The target is a DUF1868 domain-containing protein from Komagataeibacter.

Target sequence: MVARKNGGKNLGLARRRGGGQPEEKKAVLFNQNKFHPDGRPRYFPGNTVICHLPRDGAFFHAMLDLHNQMGQFDFAAKIALLPPSSYHMTVFDGLNNSRRGKRTWPRDLARDTPMPQCDAWAGERLRAFPGRLPNPLRMRPARPDTLRDRQGCRIRLEALDREGANALRRFRASLAAHLGMHDAWQERYVFHATIGYRIRAFTAREAGEFADVMVQWQGRMAARLPEIDLGPPEFCLFDDMHAYHRQFLVA

Starting nanobody, numbered sequentially along the chain: QVQLVETGGGLVQPGGSLRLSCTASGFDFNFFMMRWVRQAPGKGLEWLSGISSYLLFPTYADSVKGRFTISRDNAKNTLYLQMNSLQPDDTAVYFCAAFGYGPGPGGYGRGKLDYWGQGTQVTVSS

Predicted starting complex, target first:
Amino acid sequence: MVARKNGGKNLGLARRRGGGQPEEKKAVLFNQNKFHPDGRPRYFPGNTVICHLPRDGAFFHAMLDLHNQMGQFDFAAKIALLPPSSYHMTVFDGLNNSRRGKRTWPRDLARDTPMPQCDAWAGERLRAFPGRLPNPLRMRPARPDTLRDRQGCRIRLEALDREGANALRRFRASLAAHLGMHDAWQERYVFHATIGYRIRAFTAREAGEFADVMVQWQGRMAARLPEIDLGPPEFCLFDDMHAYHRQFLVA
Amino acid sequence: QVQLVETGGGLVQPGGSLRLSCTASGFDFNFFMMRWVRQAPGKGLEWLSGISSYLLFPTYADSVKGRFTISRDNAKNTLYLQMNSLQPDDTAVYFCAAFGYGPGPGGYGRGKLDYWGQGTQVTVSS
């Protein structure tokens, strides 16, 4: 780990596309539907079913440790690191504009339905949904996997035991059927907590450093956090990736 | 006001030991990773060790691994460095530093928060 001082230079240069090379090496951008290239959130409305990380929990604080360690590296400027208040585990993805053309869109909802009406539609159905998850929902960090962990801005999670894994699988399948959403691959869904979104491409050095951090921290969390207890899933509305507004608890 | 105050420096003979302390105030110590950095005479800054705020994972530069031990006591807002097997080339001013990553300019994006102490002199000499 190398100590660094942040310079006082004007960040106006960060607004240019590309690095040191002319027009042939333009910056590759990611997640532009969700973030500006400088990391500011874009308007990206939708709904979802999530469990916020309890702020007094060990996992929330471990995510803060990772957040700060990532900030030591130059690659942090190329990631939109999320506000800690947004940290959550998604139980079931809801509706947003990027899903309108996909097989996962609900059968009984017109693909061009305005988002406020999509939110109302999903909320009505989820209020009537009879499925339940164990309370608390007991999770743990997944064992490290260098192929998966080197590329993602997330910590992978799994149910603490087989009974919890089966409960999650059945809950997701029942919820998908209840909403009329296609979900052929949902039984293999990888649970996780996102810490940020990549917004600009890394240099080779930055990619190596990022991969090392993510693999190391997946392992550190798996070794030190034997159990992560989550509350009941929440139906949330969002206008961007920074905040998820609970409407009610699902189950 | 943010303050980091190092103590425990001094003169020691080669092979000796010292324990440095750094007491923090004016910010939420529990949310900052902490570091030790030194500057030998006529040299640039050399990062030595860091420790995360919650899980307490230590990291070390190769030059001090096995000889130095970083620790922190979050209840006392204090960072420590135990230095063993000191040699003349360990002579330097030792700085305590705190690092957090917060909102960038204009309230958007992310920016580095980087606080430093005044340093304490360590001299290893016969």

Nothing here is measured in a laboratory: every structure and every mutation's effect is a computed prediction.

The first mutant combines F31L in CDR1 with F99M in CDR3, and predicted binding is reduced. In the starting nanobody, Phe31 rests against target His61 and Leu64, and Phe99 against target Gly71 and Gln72. The mutant cannot be placed reliably. Flat rings may cover this helical surface better than aliphatic chains, but the two effects cannot be separated.

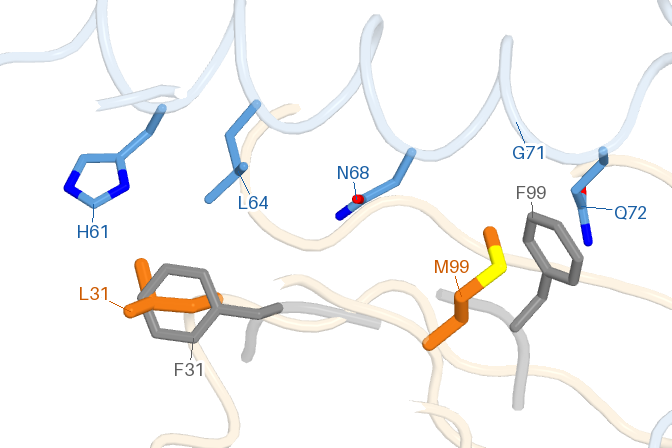
F31L and F99M are shown with old side chains gray, new ones orange, and target His61, Leu64, Asn68, Gly71 and Gln72 blue. Throughout, dashed lines are the polar contacts of just the one model drawn; the text goes by what most predictions agree on, which may be fewer bonds.

With Y54H and F99Y, also made in the starting design, the modelled interface deteriorates. Tyr54 in CDR2 lies against target Ala58 and His61, and its backbone hydrogen-bonds to Asp65. Histidine offers a smaller, more polar ring there, while tyrosine adds a hydroxyl at binder position 99. No dependable pose emerges to show which matters.

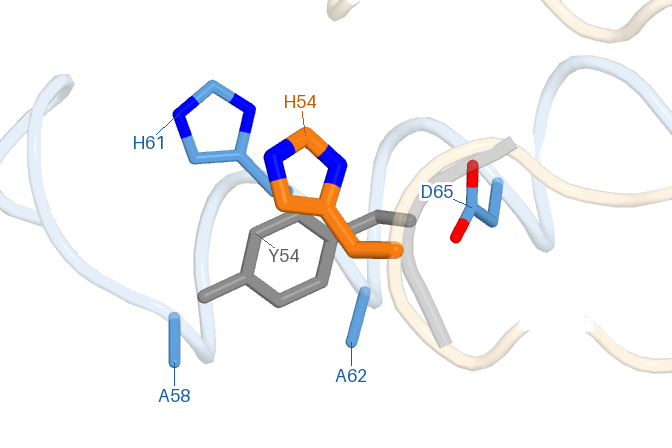
Y54H is shown beside target Ala58, His61, Ala62 and Asp65.

Pairing M33L with G104T greatly improves predicted binding over the start. In CDR1, Met33 touches target Gln72, whereas Leu33 meets both Asn68 and Gln72. The nanobody shifts, so that its Arg35 hydrogen-bonds to Gln72 and its Phe99 reaches Asn68, although its Tyr101 gives up contacts with target His67, Gly71 and Leu81. CDR3 position 104 has no steady contact before or after. Branched leucine may fit the helix more snugly, but threonine could also help by restricting the loop. Both mutations are carried forward.

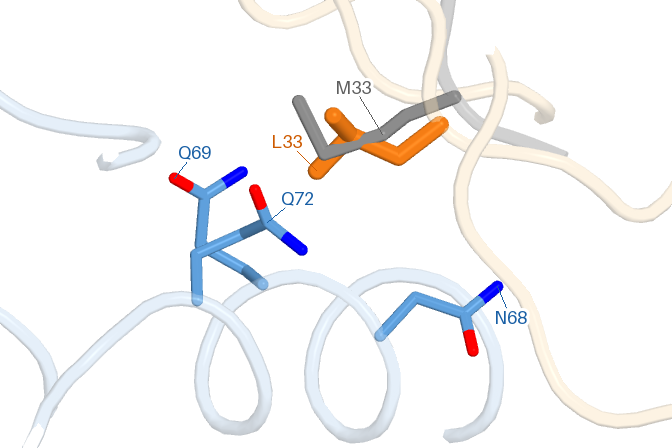
M33L appears with target Asn68, Gln69 and Gln72.

Adding S53G and Y108R improves the modelled interface. Ser53 in CDR2 hydrogen-bonds to target Asp65 through both backbone and side chain, and glycine keeps only the backbone bond. Neither residue at CDR3 position 108 holds a steady contact, and the shifted pose loses some packing against target His67 and Asn68. The contacts therefore do not explain the gain, although glycine might ease the bend of CDR2. This mutant becomes the best design so far.

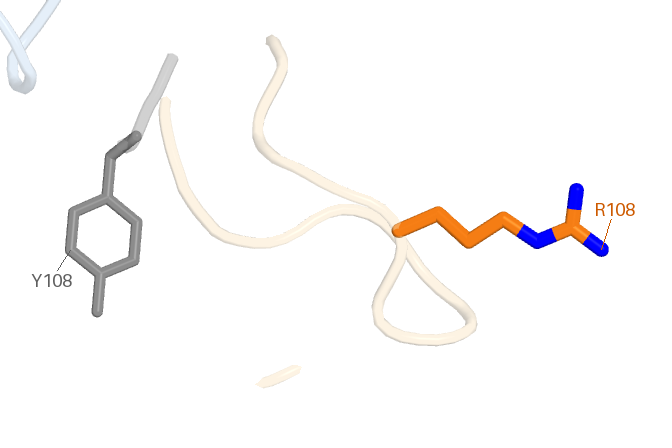
Y108R is shown with the old binder laid onto the new pose and no target residue near enough to draw.

When L56N and T59N are introduced into CDR2, predicted binding is sharply reduced. Binder Leu56 grazes target Asp65, while Asn56 has no steady partner, and position 59 stays at the fringe near target Gln69. Elsewhere, binder Phe57 gains contact with target Arg224, but Leu33 loses target Asn68 and Ser52 loses its hydrogen bond to target Asp65. The replaced residues may matter mainly by positioning their neighbours.

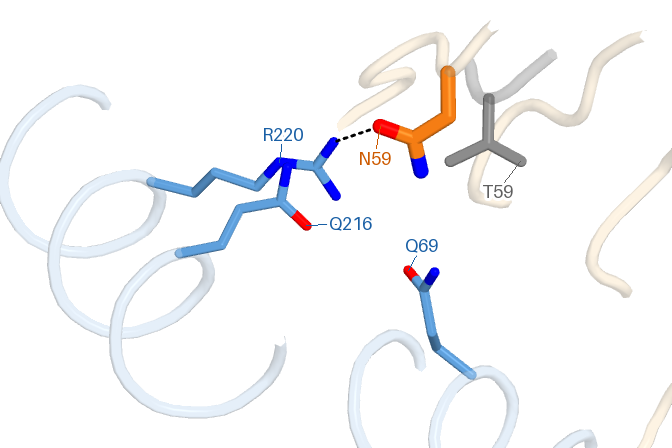
T59N is drawn near target Gln69, Gln216 and Arg220.

The next mutant carries F31L and L33Q, and its modelled interface deteriorates relative to the best design so far. Binder Leu31 keeps target Leu64 and the backbone bond to Asn68, but misses His61, which the ring reaches. Gln33 hydrogen-bonds to target Gln72 in place of leucine's packing. In CDR3, Phe99 comes away from target Gly71 and Gln72, and Tyr101 loses its backbone bond to Asn68. The new polar contact appears to be poor compensation.

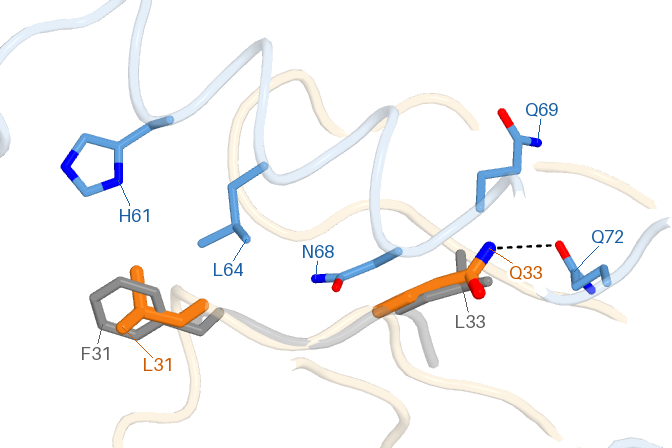
F31L and L33Q appear with target His61, Leu64, Asn68, Gln69 and Gln72.

F31I together with G53M reduces predicted binding. The nanobody adopts a different pose, in which Ile31 only brushes target His61 and Leu64 and lacks the backbone bond to Asn68. Binder Met53 leans on His61 instead of making glycine's backbone bond to target Asp65. A long side chain here may be incompatible with the close approach of CDR2, although losing the Phe31 ring could matter as much.

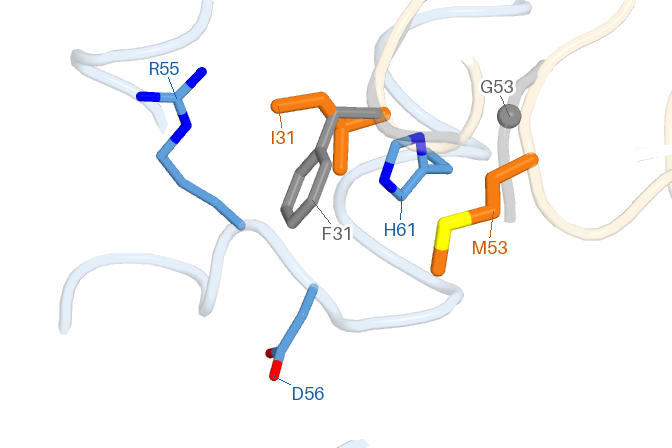
F31I and G53M are shown near target Arg55, Asp56 and His61, with the old binder laid onto the new pose.

With F57E and G100Y, the modelled interface deteriorates severely, and no reliable pose remains. Phe57 in CDR2 normally lies against target Arg220. Glutamate might seem a natural partner for arginine, but it removes the broad face on which that side chain rests. Gly100 in CDR3 sits just within reach of target Asn68, where tyrosine may not fit. Either change could be responsible.

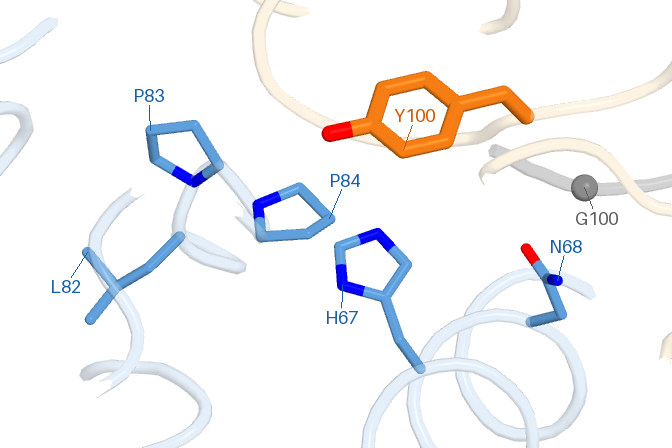
G100Y is drawn with target His67, Asn68, Leu82, Pro83 and Pro84.

The histidine mutations L33H and S52H leave predicted binding much reduced. In the best design so far, Leu33 fits against target Asn68 and Gln72, and the small Ser52 hydrogen-bonds to target Asp65. Rigid, polar rings plausibly disrupt these close fits, though the mutant's placement is too uncertain to tell.

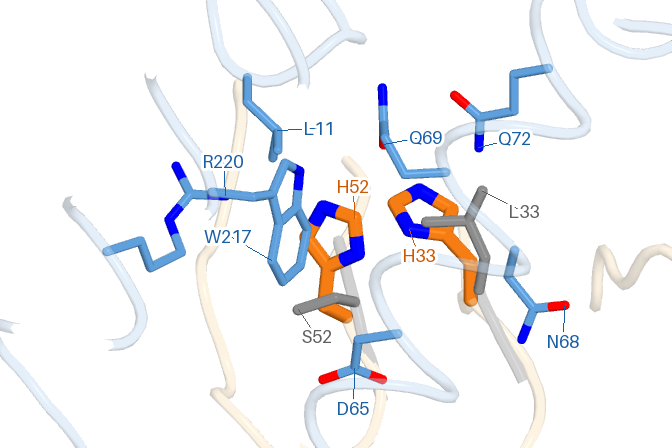
L33H and S52H are shown among target residues including Asp65, Asn68, Gln69 and Gln72.

Combining F57W with F99H reduces predicted binding. Binder Trp57 rests on target Arg220 as phenylalanine does, so its larger ring finds no new partner. His99 hydrogen-bonds to target Gln72 and touches Asn68, but leaves Gly71. Meanwhile, binder Tyr101 gains target Pro83 and loses its backbone bond to Asn68. As with Gln33, an added hydrogen bond to Gln72 does not ensure a better design.

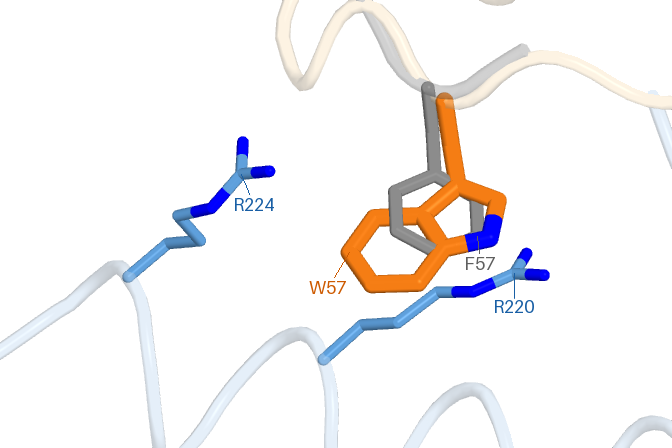
F57W appears beside target Arg220 and Arg224.

For F32L with Y101M, predicted binding is essentially unchanged. Phe32 in CDR1 only skims target Asn68, so little is lost when leucine makes no steady contact. Binder Met101 exchanges tyrosine's packing on target Leu64 and Pro84 for His67, while keeping the backbone bond to Asn68. That bond needs no particular side chain, which may explain the tolerance. Neither mutation is kept.

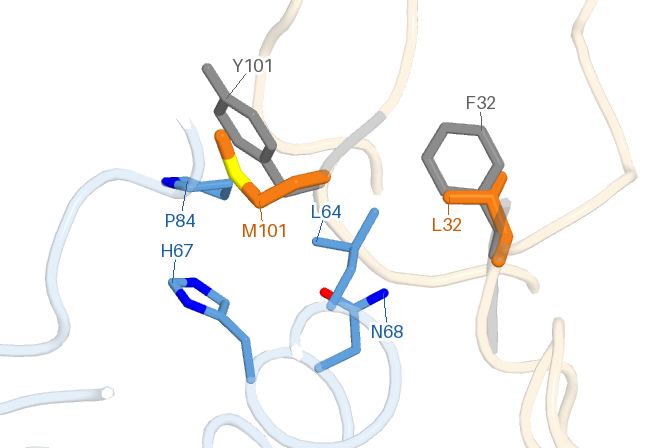
F32L and Y101M are shown with target Leu64, His67, Asn68 and Pro84, the old binder laid onto the new pose.

The mutant bearing F57M and F99L leaves the modelled interface about as good as before. Binder Met57 keeps target Arg220 and also reaches Gln216 and Trp217, while Leu99 preserves the contacts with target Gly71 and Gln72. Binder Tyr101 gains target His67 but loses its bond to Asn68, so that bond is apparently dispensable here. Nonpolar packing at positions 57 and 99 seems possible without a ring. The best design so far retains both phenylalanines.

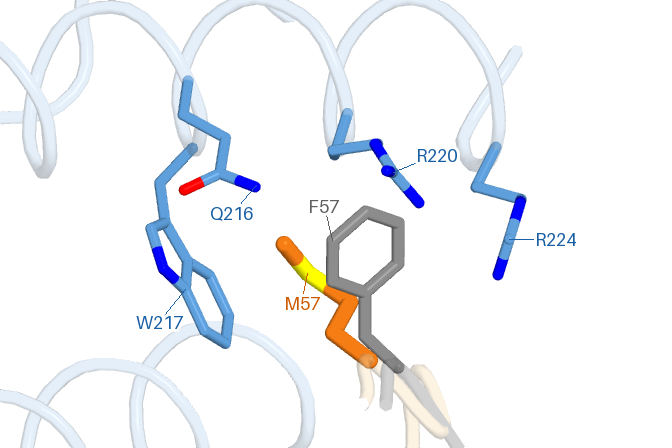
F57M is drawn with target Gln216, Trp217, Arg220 and Arg224.

With Y54F and K112Y, predicted binding is improved. Like tyrosine, binder Phe54 lies against target Ala58, His61 and Ala62 and bonds to Asp65 through its backbone, so the hydroxyl looks unnecessary. In CDR3, Lys112 has no steady contact, whereas Tyr112 both packs against target His67 and hydrogen-bonds to it. This is a plausible source of the gain, although the pose shifts and neither mutation is tested alone. Both are carried forward.

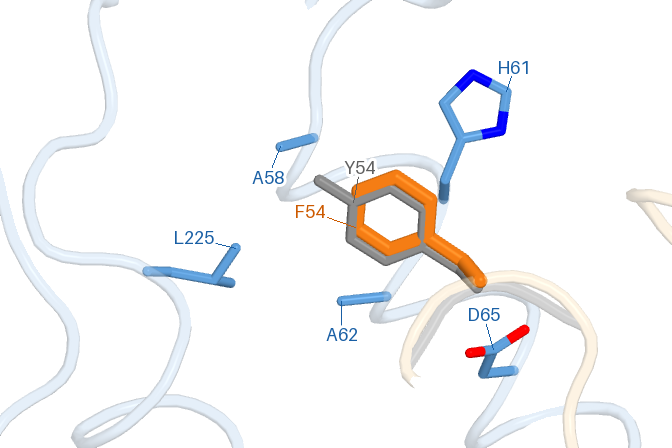
Y54F is shown near target Ala58, His61, Ala62, Asp65 and Leu225, with the old binder laid onto the new pose.

Introducing R35H and G53L into this design makes the modelled interface deteriorate greatly, leaving no trustworthy pose. Histidine is probably too short to reproduce the hydrogen bond from binder Arg35 to target Gln72. Leucine, like methionine earlier, adds bulk where the Gly53 backbone approaches target Asp65. Both results suggest that position 53 should stay small, though each involves a second mutation.

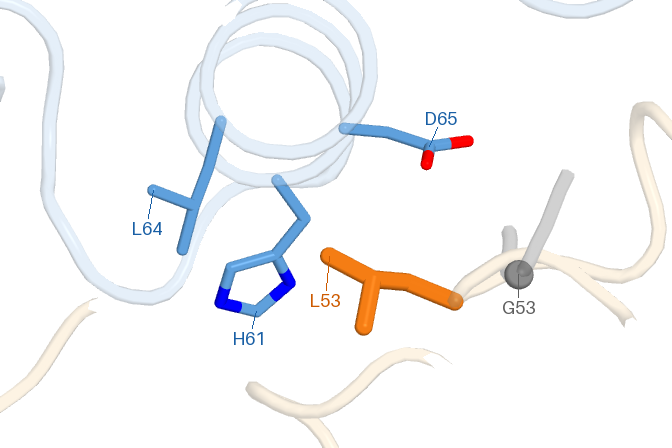
G53L appears with target His61, Leu64 and Asp65.

Y101D and Y115E, both in CDR3, leave predicted binding about the same. Binder Asp101 gives up tyrosine's contacts with target Pro83 and Pro84, but keeps the backbone bond to Asn68 and adds a hydrogen bond to His67. Binder Tyr112 loses its hold on His67, Glu115 lacks tyrosine's contact with target Met1, and Pro103 gains one with target Phe60. Gains and losses appear to balance, and the mutations are not kept.

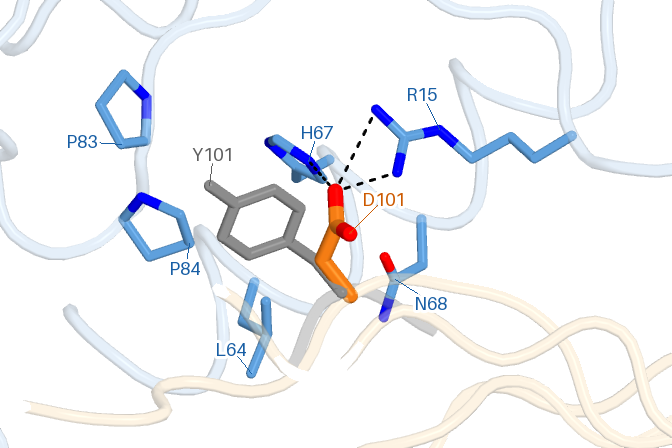
Y101D is drawn with target Arg15, Leu64, His67, Asn68, Pro83 and Pro84.

The best design overall carries M33L, S53G, Y54F, G104T, Y108R and K112Y. Its interface is modelled with confidence, and its predicted binding is greatly improved over the start.

Final sequence: QVQLVETGGGLVQPGGSLRLSCTASGFDFNFFLMRWVRQAPGKGLEWLSGISGFLLFPTYADSVKGRFTISRDNAKNTLYLQMNSLQPDDTAVYFCAAFGYGPTPGGRGRGYLDYWGQGTQVTVSS

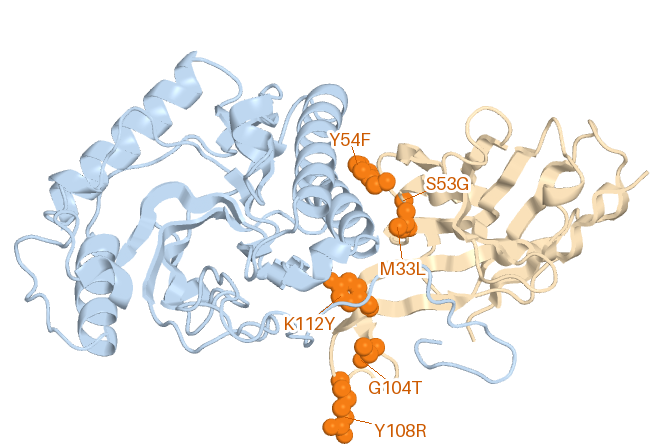
The whole final complex is shown with the target pale blue, the binder pale orange and the side chains that differ from the start as orange spheres.

Against this target, the predictions favor a binder that covers the helical face from Ala58 to Gln72 with nonpolar side chains, here Phe31, Leu33, Phe54 and Phe99. Binder Leu55 and Phe57 extend that cover to the region around target Arg220. Hydrogen bonds anchor the packing: binder Ser52 and the backbone of residues 53 to 55 engage target Asp65, the backbones of 31 and 101 engage Asn68, the long Arg35 reaches Gln72, and Tyr112 meets His67.

On the binder, the predictions also favor a ring at 31 and small residues at 52, 53 and 100. They tolerate methionine at 57 with leucine at 99, and quite varied side chains at 101. The changes to avoid, all inferred from paired mutations, are added bulk beside target Asp65, polar replacements at binder positions 33, 54, 57 and 99, a shorter residue at 35, and asparagines at 56 and 59, even though those two positions scarcely touch the target.